The target is an antibiotic biosynthesis monooxygenase from Roseobacteraceae.

Target sequence: MHAVTVTFRARPNDATRFLAAIQRNAALSLLREPGCKRFDVCVAPDDPATVFLYELYVDEDAFELHKTTAHFKAFDAETRDWVTEKTVSRFTLTPQAEDVA

Starting nanobody, numbered sequentially along the chain: QVQLQESGGGLVQAGGSLRLSCAASRSLDEIETVNWYRQPPGMQRELVATIKRSGEIKYADSVKGRFTISRDRARNTVYLQMNSLKPEDTGVYYCNAIVIDNGGSIETTYWGQGTQVTVSS

Backbone model:
């Protein structure tokens, strides 16, 4: 599977509405995209304006398709003015070990 | 981390000119792409101009022939020269920088805080 991590830094005054927008995009991605298998939203414990995403897609093409969806484009357009930094990192998820306990 | 500081905005009459600056805290040779965006009142940010590390330049159709993007590597600064300004060019102008690391697997986008451009008729 193709794993994507995203770290956002939002403007402090926009942090609450930014988190809400991310949560909506995460829910819609899981609901509407067969190729999206996981979409975790995490907030830094001491900085509500820093949000970390862990996303899993069936392959890289599914991630590219995600970026063309209406819900992604709406999210991107709504939040662009609130974000000061975005880091996207790509990984290959390795097979997990069998149950060991 | 890349910090970006826009400057050079202001009030200008239609037909006038302004030069915007985007000063980066990091060498321009380490930045893959610098873009200028603008946000008209009550609207979303729209792309205006792009300069890549390679020297490739692109413009939005609405500014072609009037705006020029350039860079000064010695000052780590990207410029947007705006000529023949129109009231429609009014908005907050932002630069952003795209940095590509680790063989392309990490991409970071940094935004500046913006500079206001107001073009009066």
């Amino acid at each position: 599977m193709h794993a994507v991590t995203v770290t956002f830094r939002a403007r402090p005054n926009d942090a609450t509405r930014f988190l809400a927008a991310i949560q909506r995009n995460a829910a819609l991605s899981l609901l509407r995209e067969p190729g999206c298998k996981r979409f975790d939203v995490c907030v830094a414990p001491d900085d509500p304006a820093t949000v970390f995403l862990y996303e899993l897609y069936v392959d890289e093409d599914a991630f590219e398709l995600h970026k063309t969806t209406a819900h992604f484009k709406a999210f991107d357009a709504e939040t662009r003015d609130w974000v000061t930094e975005k880091t996207v990192s790509r990984f290959t998820l390795t097979p997990q070990a069998e149950d060991v306990a | 981390q890349v910090q970006l500081q826009e400057s050079g905005g202001g009030l200008v009459q239609a037909g006038g000119s302004l030069r915007l600056s985007c000063a980066a805290s990091r060498s321009l040779d380490e930045i893959e792409t610098v873009n200028w965006y603008r946000q008209p009142p009550g609207m979303q940010r729209e792309l205006v101009a792009t300069i890549k590390r390679s020297g490739e330049i692109k413009y939005a159709d609405s500014v072609k022939g009037r705006f020029t993007i350039s860079r000064d590597r010695a000052r780590n600064t990207v410029y947007l020269q705006m000529n023949s300004l129109k009231p429609e060019d009014t908005g907050v102008y932002y630069c952003n920088a795209i940095v590509i690391d680790n063989g392309g697997s990490i991409e970071t986008t940094y935004w500046g805080q913006g500079t206001q451009v107001t073009v009066s008729s």

All structures and binding effects described here were computed, and none were measured.

## Step 1: I106Y and Y110R

Introducing I106Y and Y110R into the binder's CDR3 loop weakened the modelled interaction. Ile106 had only grazed the target strand from Thr87 to Ser89, whereas Tyr106 rested against Thr87. Arg110 kept the tyrosine's packing against target Glu85 and added a salt bridge to it, while binder Trp111 lost contact with target Arg80. The new contacts looked favorable but brought no net benefit, and the starting sequence remained the working design.

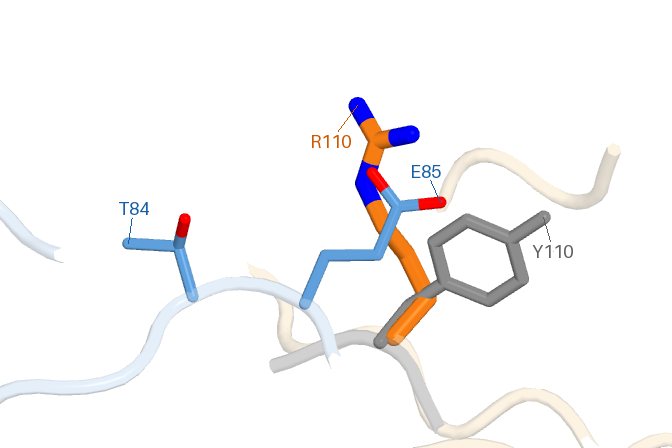
Y110R beside target Thr84 and Glu85, with the old side chain in gray, the new one in orange and target residues in blue. Only one of the repeated predictions is pictured each time, with dashes for its possible hydrogen bonds; the text goes by what most predictions agree on, which may be fewer bonds.

## Step 2: S105P, I106L and T109R

With S105P, I106L and T109R in CDR3, the modelled interaction became much weaker. Binder Ser105 and Thr109 had made backbone hydrogen bonds with target Arg90 and Lys86, respectively, but the variant could not be placed reliably. Proline lacks an amide hydrogen and may have disrupted this strand-like pairing, and arginine may have been repelled by Lys86. Neither effect was isolated.

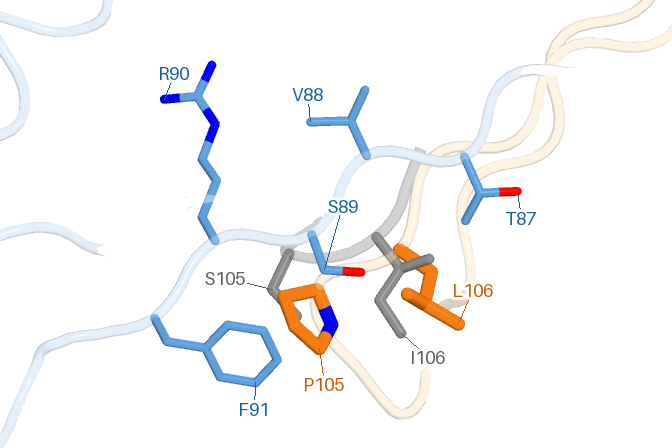
S105P and I106L along target residues Thr87 to Phe91.

## Step 3: I106V, E107Y and Y110A

The CDR3 substitutions I106V, E107Y and Y110A left the modelled interaction about the same. Val106 packed against target Ser89, and Tyr107 added packing to the existing backbone bond with target Val88. Ala110 hardly reached target Glu85, which binder Gln1 and Val2 now contacted, and binder Trp111 stopped packing against target Arg80 and Thr84. Gains and losses may have cancelled, and the set was not kept.

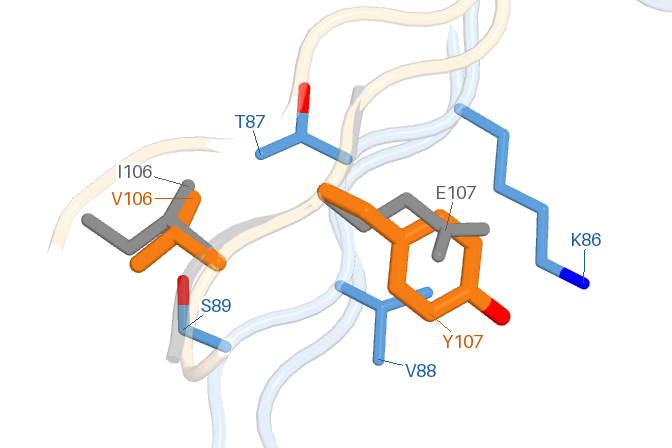
E107Y and I106V beside target residues Lys86 to Ser89.

## Step 4: S105I, I106L and E107D

Combining S105I, I106L and E107D weakened the modelled interaction greatly. Binder positions 105 and 107 had paired with the backbone of target Arg90 and Val88, but no dependable arrangement emerged for the variant. Aspartate favors strands less than glutamate does, which offered one possible cause among the three substitutions.

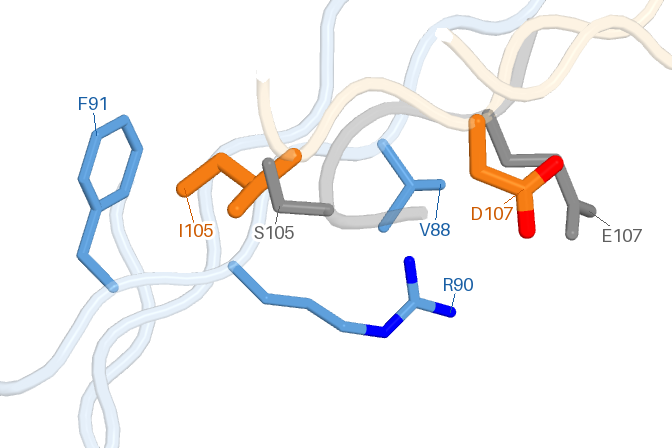
E107D and S105I with target Val88, Arg90 and Phe91.

## Step 5: E30S, E32D and T33I

In CDR1, E30S, E32D and T33I made no appreciable difference to the modelled interaction. None of these positions touched the target consistently, before or after. Binder Trp111 lost its packing against target Arg80, suggesting that this contact mattered little. The working design stayed as it was.

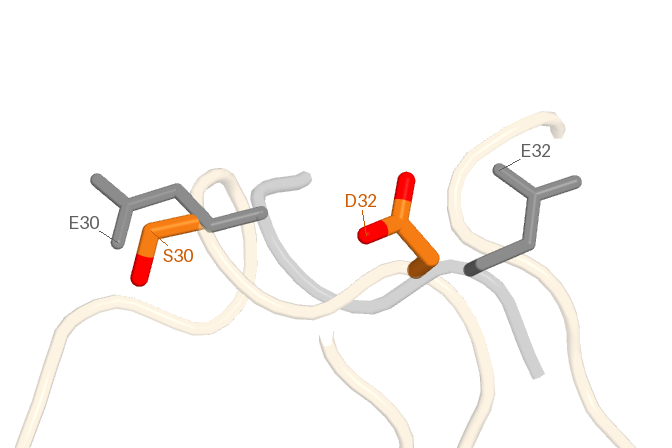
E30S and E32D, with no target residue near enough to be drawn.

## Step 6: T108G

T108G alone made the modelled interaction much weaker. In CDR3, Thr108 had packed against target Glu85 and Thr87 and hydrogen-bonded to Thr87. With glycine, the binder's position became uncertain. Removing the side chain probably cost those contacts and also loosened the backbone within the paired segment.

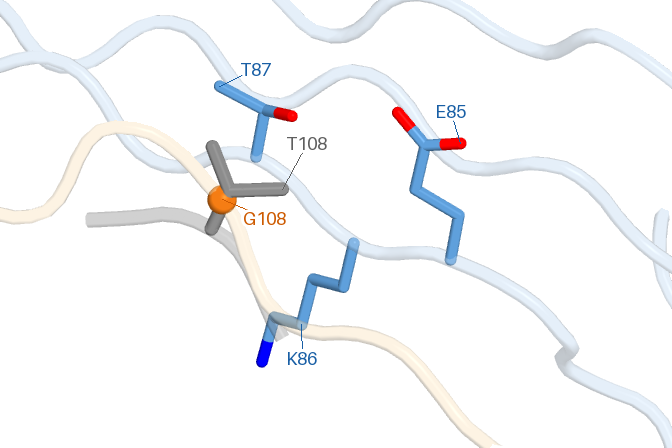
T108G laid onto the working design's pose, beside target Glu85, Lys86 and Thr87.

## Step 7: I106Y and E107I

The pair I106Y and E107I gave a far weaker modelled interaction. Ile106 had lain loosely by the target strand while Glu107 bonded to the backbone of target Val88. The variant had no trustworthy placement, so contacts could not explain the loss or assign it to either substitution.

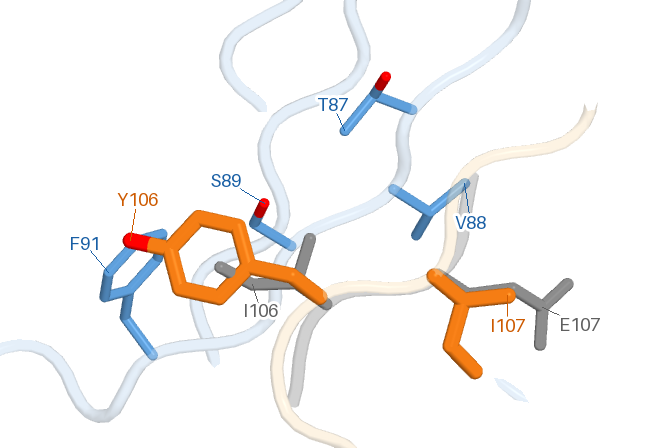
E107I and I106Y near target Thr87, Val88, Ser89 and Phe91.

## Step 8: T108V

The modelled interaction got weaker with T108V. Valine has nearly the shape of threonine, with a methyl group in place of the hydroxyl. It still packed against target Thr87, but lost the hydrogen bond to it and the contact with target Glu85. This close comparison suggested that the hydroxyl mattered at binder position 108.

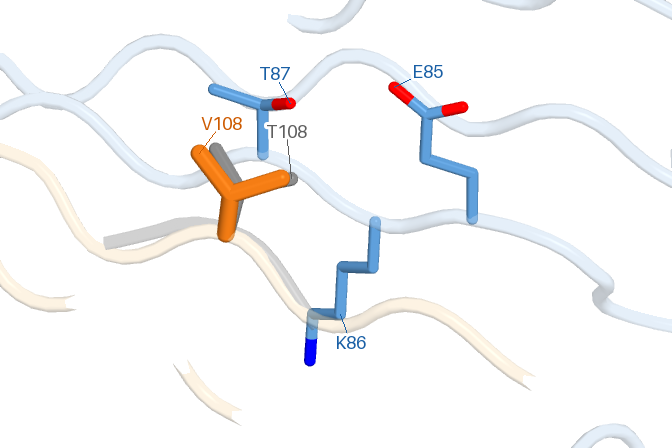
T108V facing target Glu85, Lys86 and Thr87.

## Step 9: I106V and T108S

Together, I106V and T108S strengthened the modelled interaction, and both entered the working design. Val106 settled against target Ser89, which isoleucine had only brushed. Ser108 retained the hydrogen bond and packing with target Thr87, though it gave up target Glu85, and binder Trp111 lost contact with target Arg80. Serine's hydroxyl apparently preserved what valine could not at position 108, but the gain could be credited only to the pair.

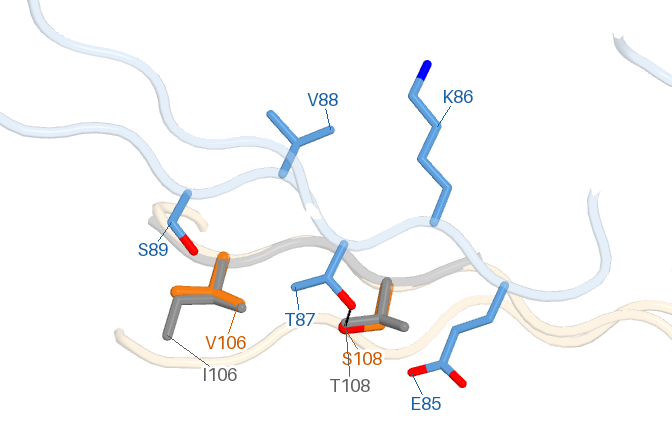
T108S and I106V along target residues Glu85 to Ser89.

## Step 10: S108Q

S108Q weakened the modelled interaction relative to the new working design. Glutamine lay against target Thr87 without making serine's hydrogen bond. Polarity alone seemed insufficient, probably because the longer side chain held its polar group too far from the backbone.

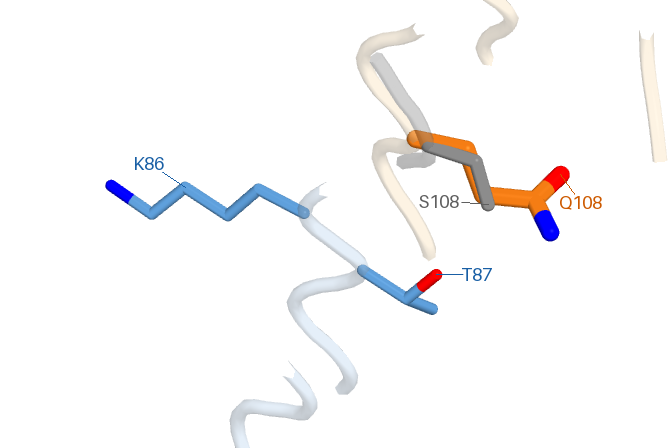
S108Q next to target Lys86 and Thr87.

## Step 11: S105M

After S105M, the modelled interaction was essentially unchanged. Methionine kept the backbone bond with target Arg90 and added no contact, while binder Val106 no longer packed against target Ser89. A longer, nonpolar side chain seemed to be tolerated without benefit, and Ser105 stayed.

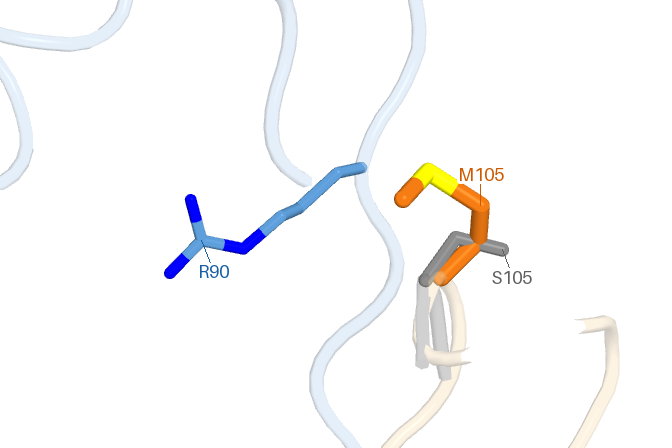
S105M beside target Arg90.

## Step 12: T109E

The modelled interaction grew stronger with T109E, which was carried forward. Glu109 made the same backbone bond with target Lys86 as threonine had, and the binder's framework Arg45 lost its packing against target Asp81. These contacts did not explain the gain. Attraction between the new negative charge and Lys86 was plausible, although no salt bridge appeared.

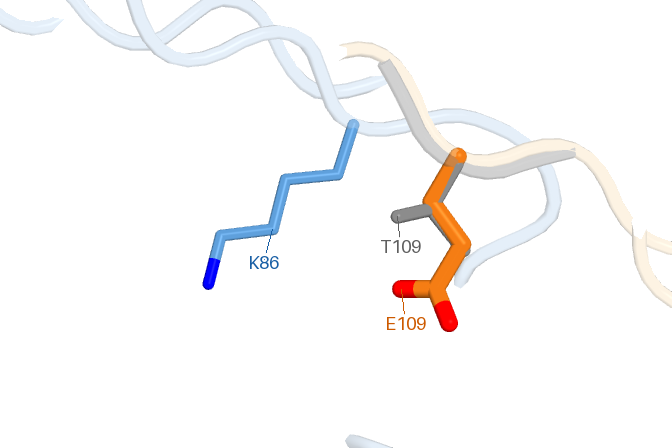
T109E beside target Lys86.

## Step 13: S108I and Y110R

Pairing S108I with Y110R produced a weaker modelled interaction. Ile108 touched target Thr87 but could not replace serine's hydrogen bond. Arg110 kept the packing against target Glu85 and formed a salt bridge with it, yet also came near the positively charged target Arg9. The missing hydroxyl, charge repulsion or both may have outweighed the bridge.

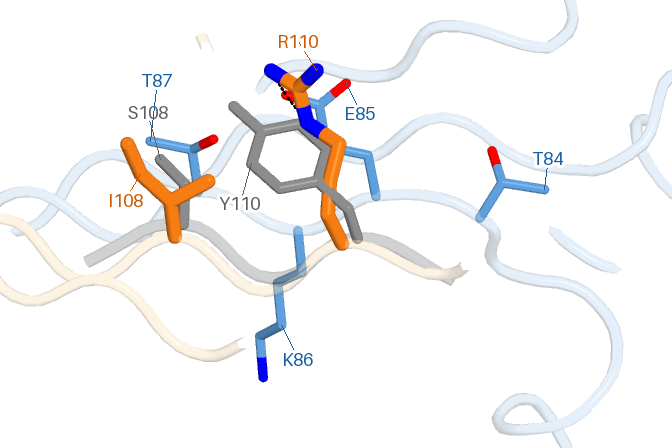
S108I and Y110R with target residues Thr84 to Thr87.

## Step 14: E32D, E56D and S105Q

E32D in CDR1, E56D in CDR2 and S105Q in CDR3 made the modelled interaction stronger, and all three joined the working design. Positions 32 and 56 had no lasting target contact in either form. Gln105 kept the backbone pairing with target Arg90 and added a hydrogen bond from its side chain to that residue's backbone, while binder Val106 eased away from target Ser89. The added bond was the likeliest explanation, although S105Q was not tested alone.

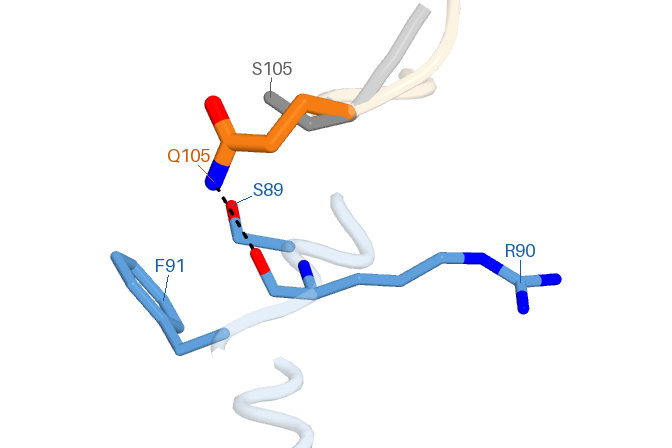
S105Q near target Ser89, Arg90 and Phe91.

## Step 15: E107K, E109D and Y110R

A much weaker modelled interaction followed E107K, E109D and Y110R. The original binder residues had paired with the backbone of target Val88 and Lys86 and packed against target Glu85, but the variant had no well-defined position. Two substitutions made CDR3 more positive, which may have suited a strand bearing Lys86 and Arg90 poorly. Aspartate may also have destabilized the pairing.

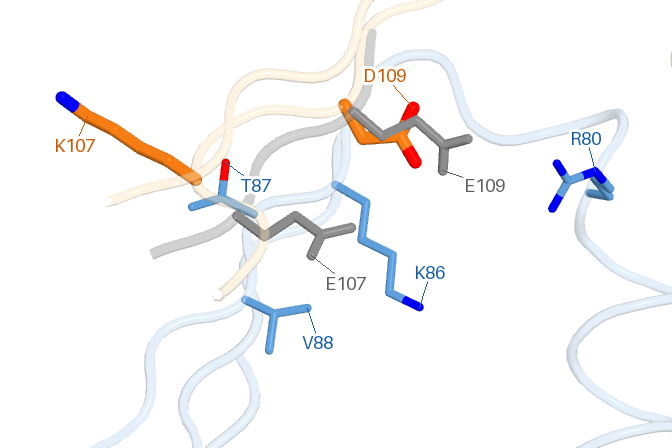
E109D and E107K laid onto the working design's pose, with target Arg80, Lys86, Thr87 and Val88.

## Step 16: Q105Y

Q105Y left the modelled interaction weaker, so glutamine was retained. Tyrosine preserved the backbone pairing and leaned against target Arg90, but lost glutamine's side-chain hydrogen bond. This supported the idea that a well-placed polar group was worth more here than aromatic packing.

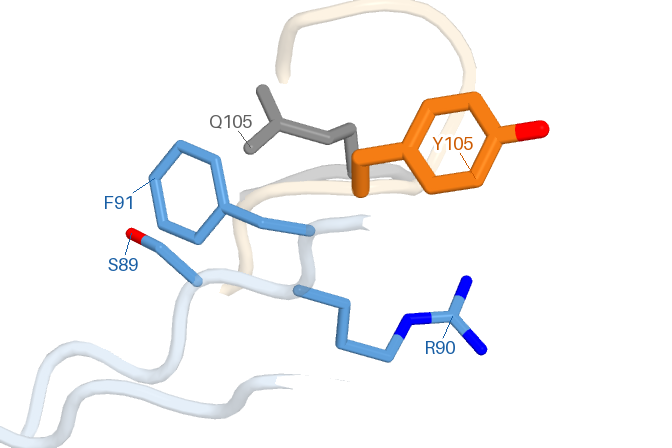
Q105Y with target Ser89, Arg90 and Phe91.

## Step 17: V106L

With V106L, the modelled interaction weakened, and valine stayed. Val106 only skimmed the target strand in the working design, whereas leucine packed against target Thr87 and Ser89, so the contacts did not account for the loss. Valine and isoleucine branch at the beta carbon and favor an extended backbone, which may have mattered more than extra packing.

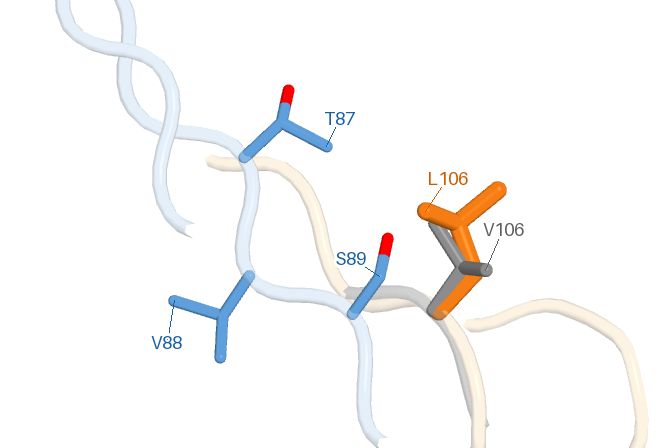
V106L beside target Thr87, Val88 and Ser89.

## The resulting design

The best design came from step 14 and carried E32D, E56D, S105Q, I106V, T108S and T109E. Its modelled interaction was much stronger than that of the starting nanobody, and its interface was predicted with confidence.

Final sequence: QVQLQESGGGLVQAGGSLRLSCAASRSLDEIDTVNWYRQPPGMQRELVATIKRSGDIKYADSVKGRFTISRDRARNTVYLQMNSLKPEDTGVYYCNAIVIDNGGQVESEYWGQGTQVTVSS

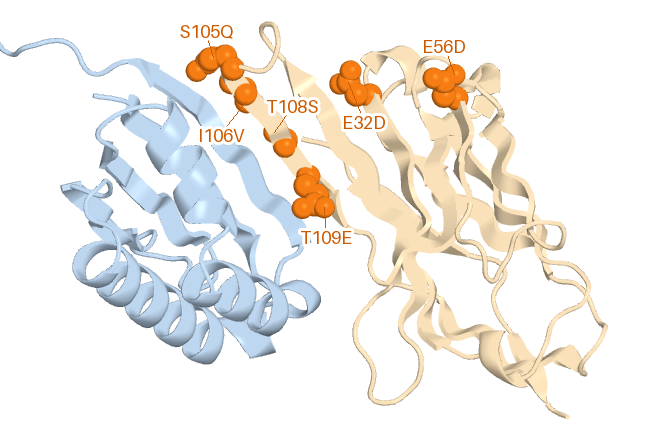
The whole final complex, with the target in pale blue, the binder in pale orange and side chains that differ from the start as orange spheres.

## What the predictions favored

The predictions favored a binder that ran alongside the target's strand, with binder positions 105, 107, 109 and 111 pairing backbone to backbone with target Arg90, Val88, Lys86 and Thr84. The binder's framework also held target Asp81, through a hydrogen bond from Gln39 and a salt bridge from Arg45.

The clearest side-chain preference was for a small hydroxyl-bearing residue at binder position 108, serine or threonine, to bond with target Thr87. Glutamine was favored at 105, where it reached the backbone of target Arg90, as were compact, beta-branched valine at 106 and glutamate at 109. Binder Glu107 and Tyr110 were retained, though one variant replaced both with little predicted effect.

The predictions argued against losing the hydroxyl at 108, or placing tyrosine at 105 or leucine at 106. Tyrosine at 106, proline at 105 and added positive charge at 107, 109 or 110 appeared only in variants predicted to be weaker, but always alongside other substitutions. Overall, preserving the strand pairing and placing hydrogen bonds precisely seemed to count for more than adding bulk.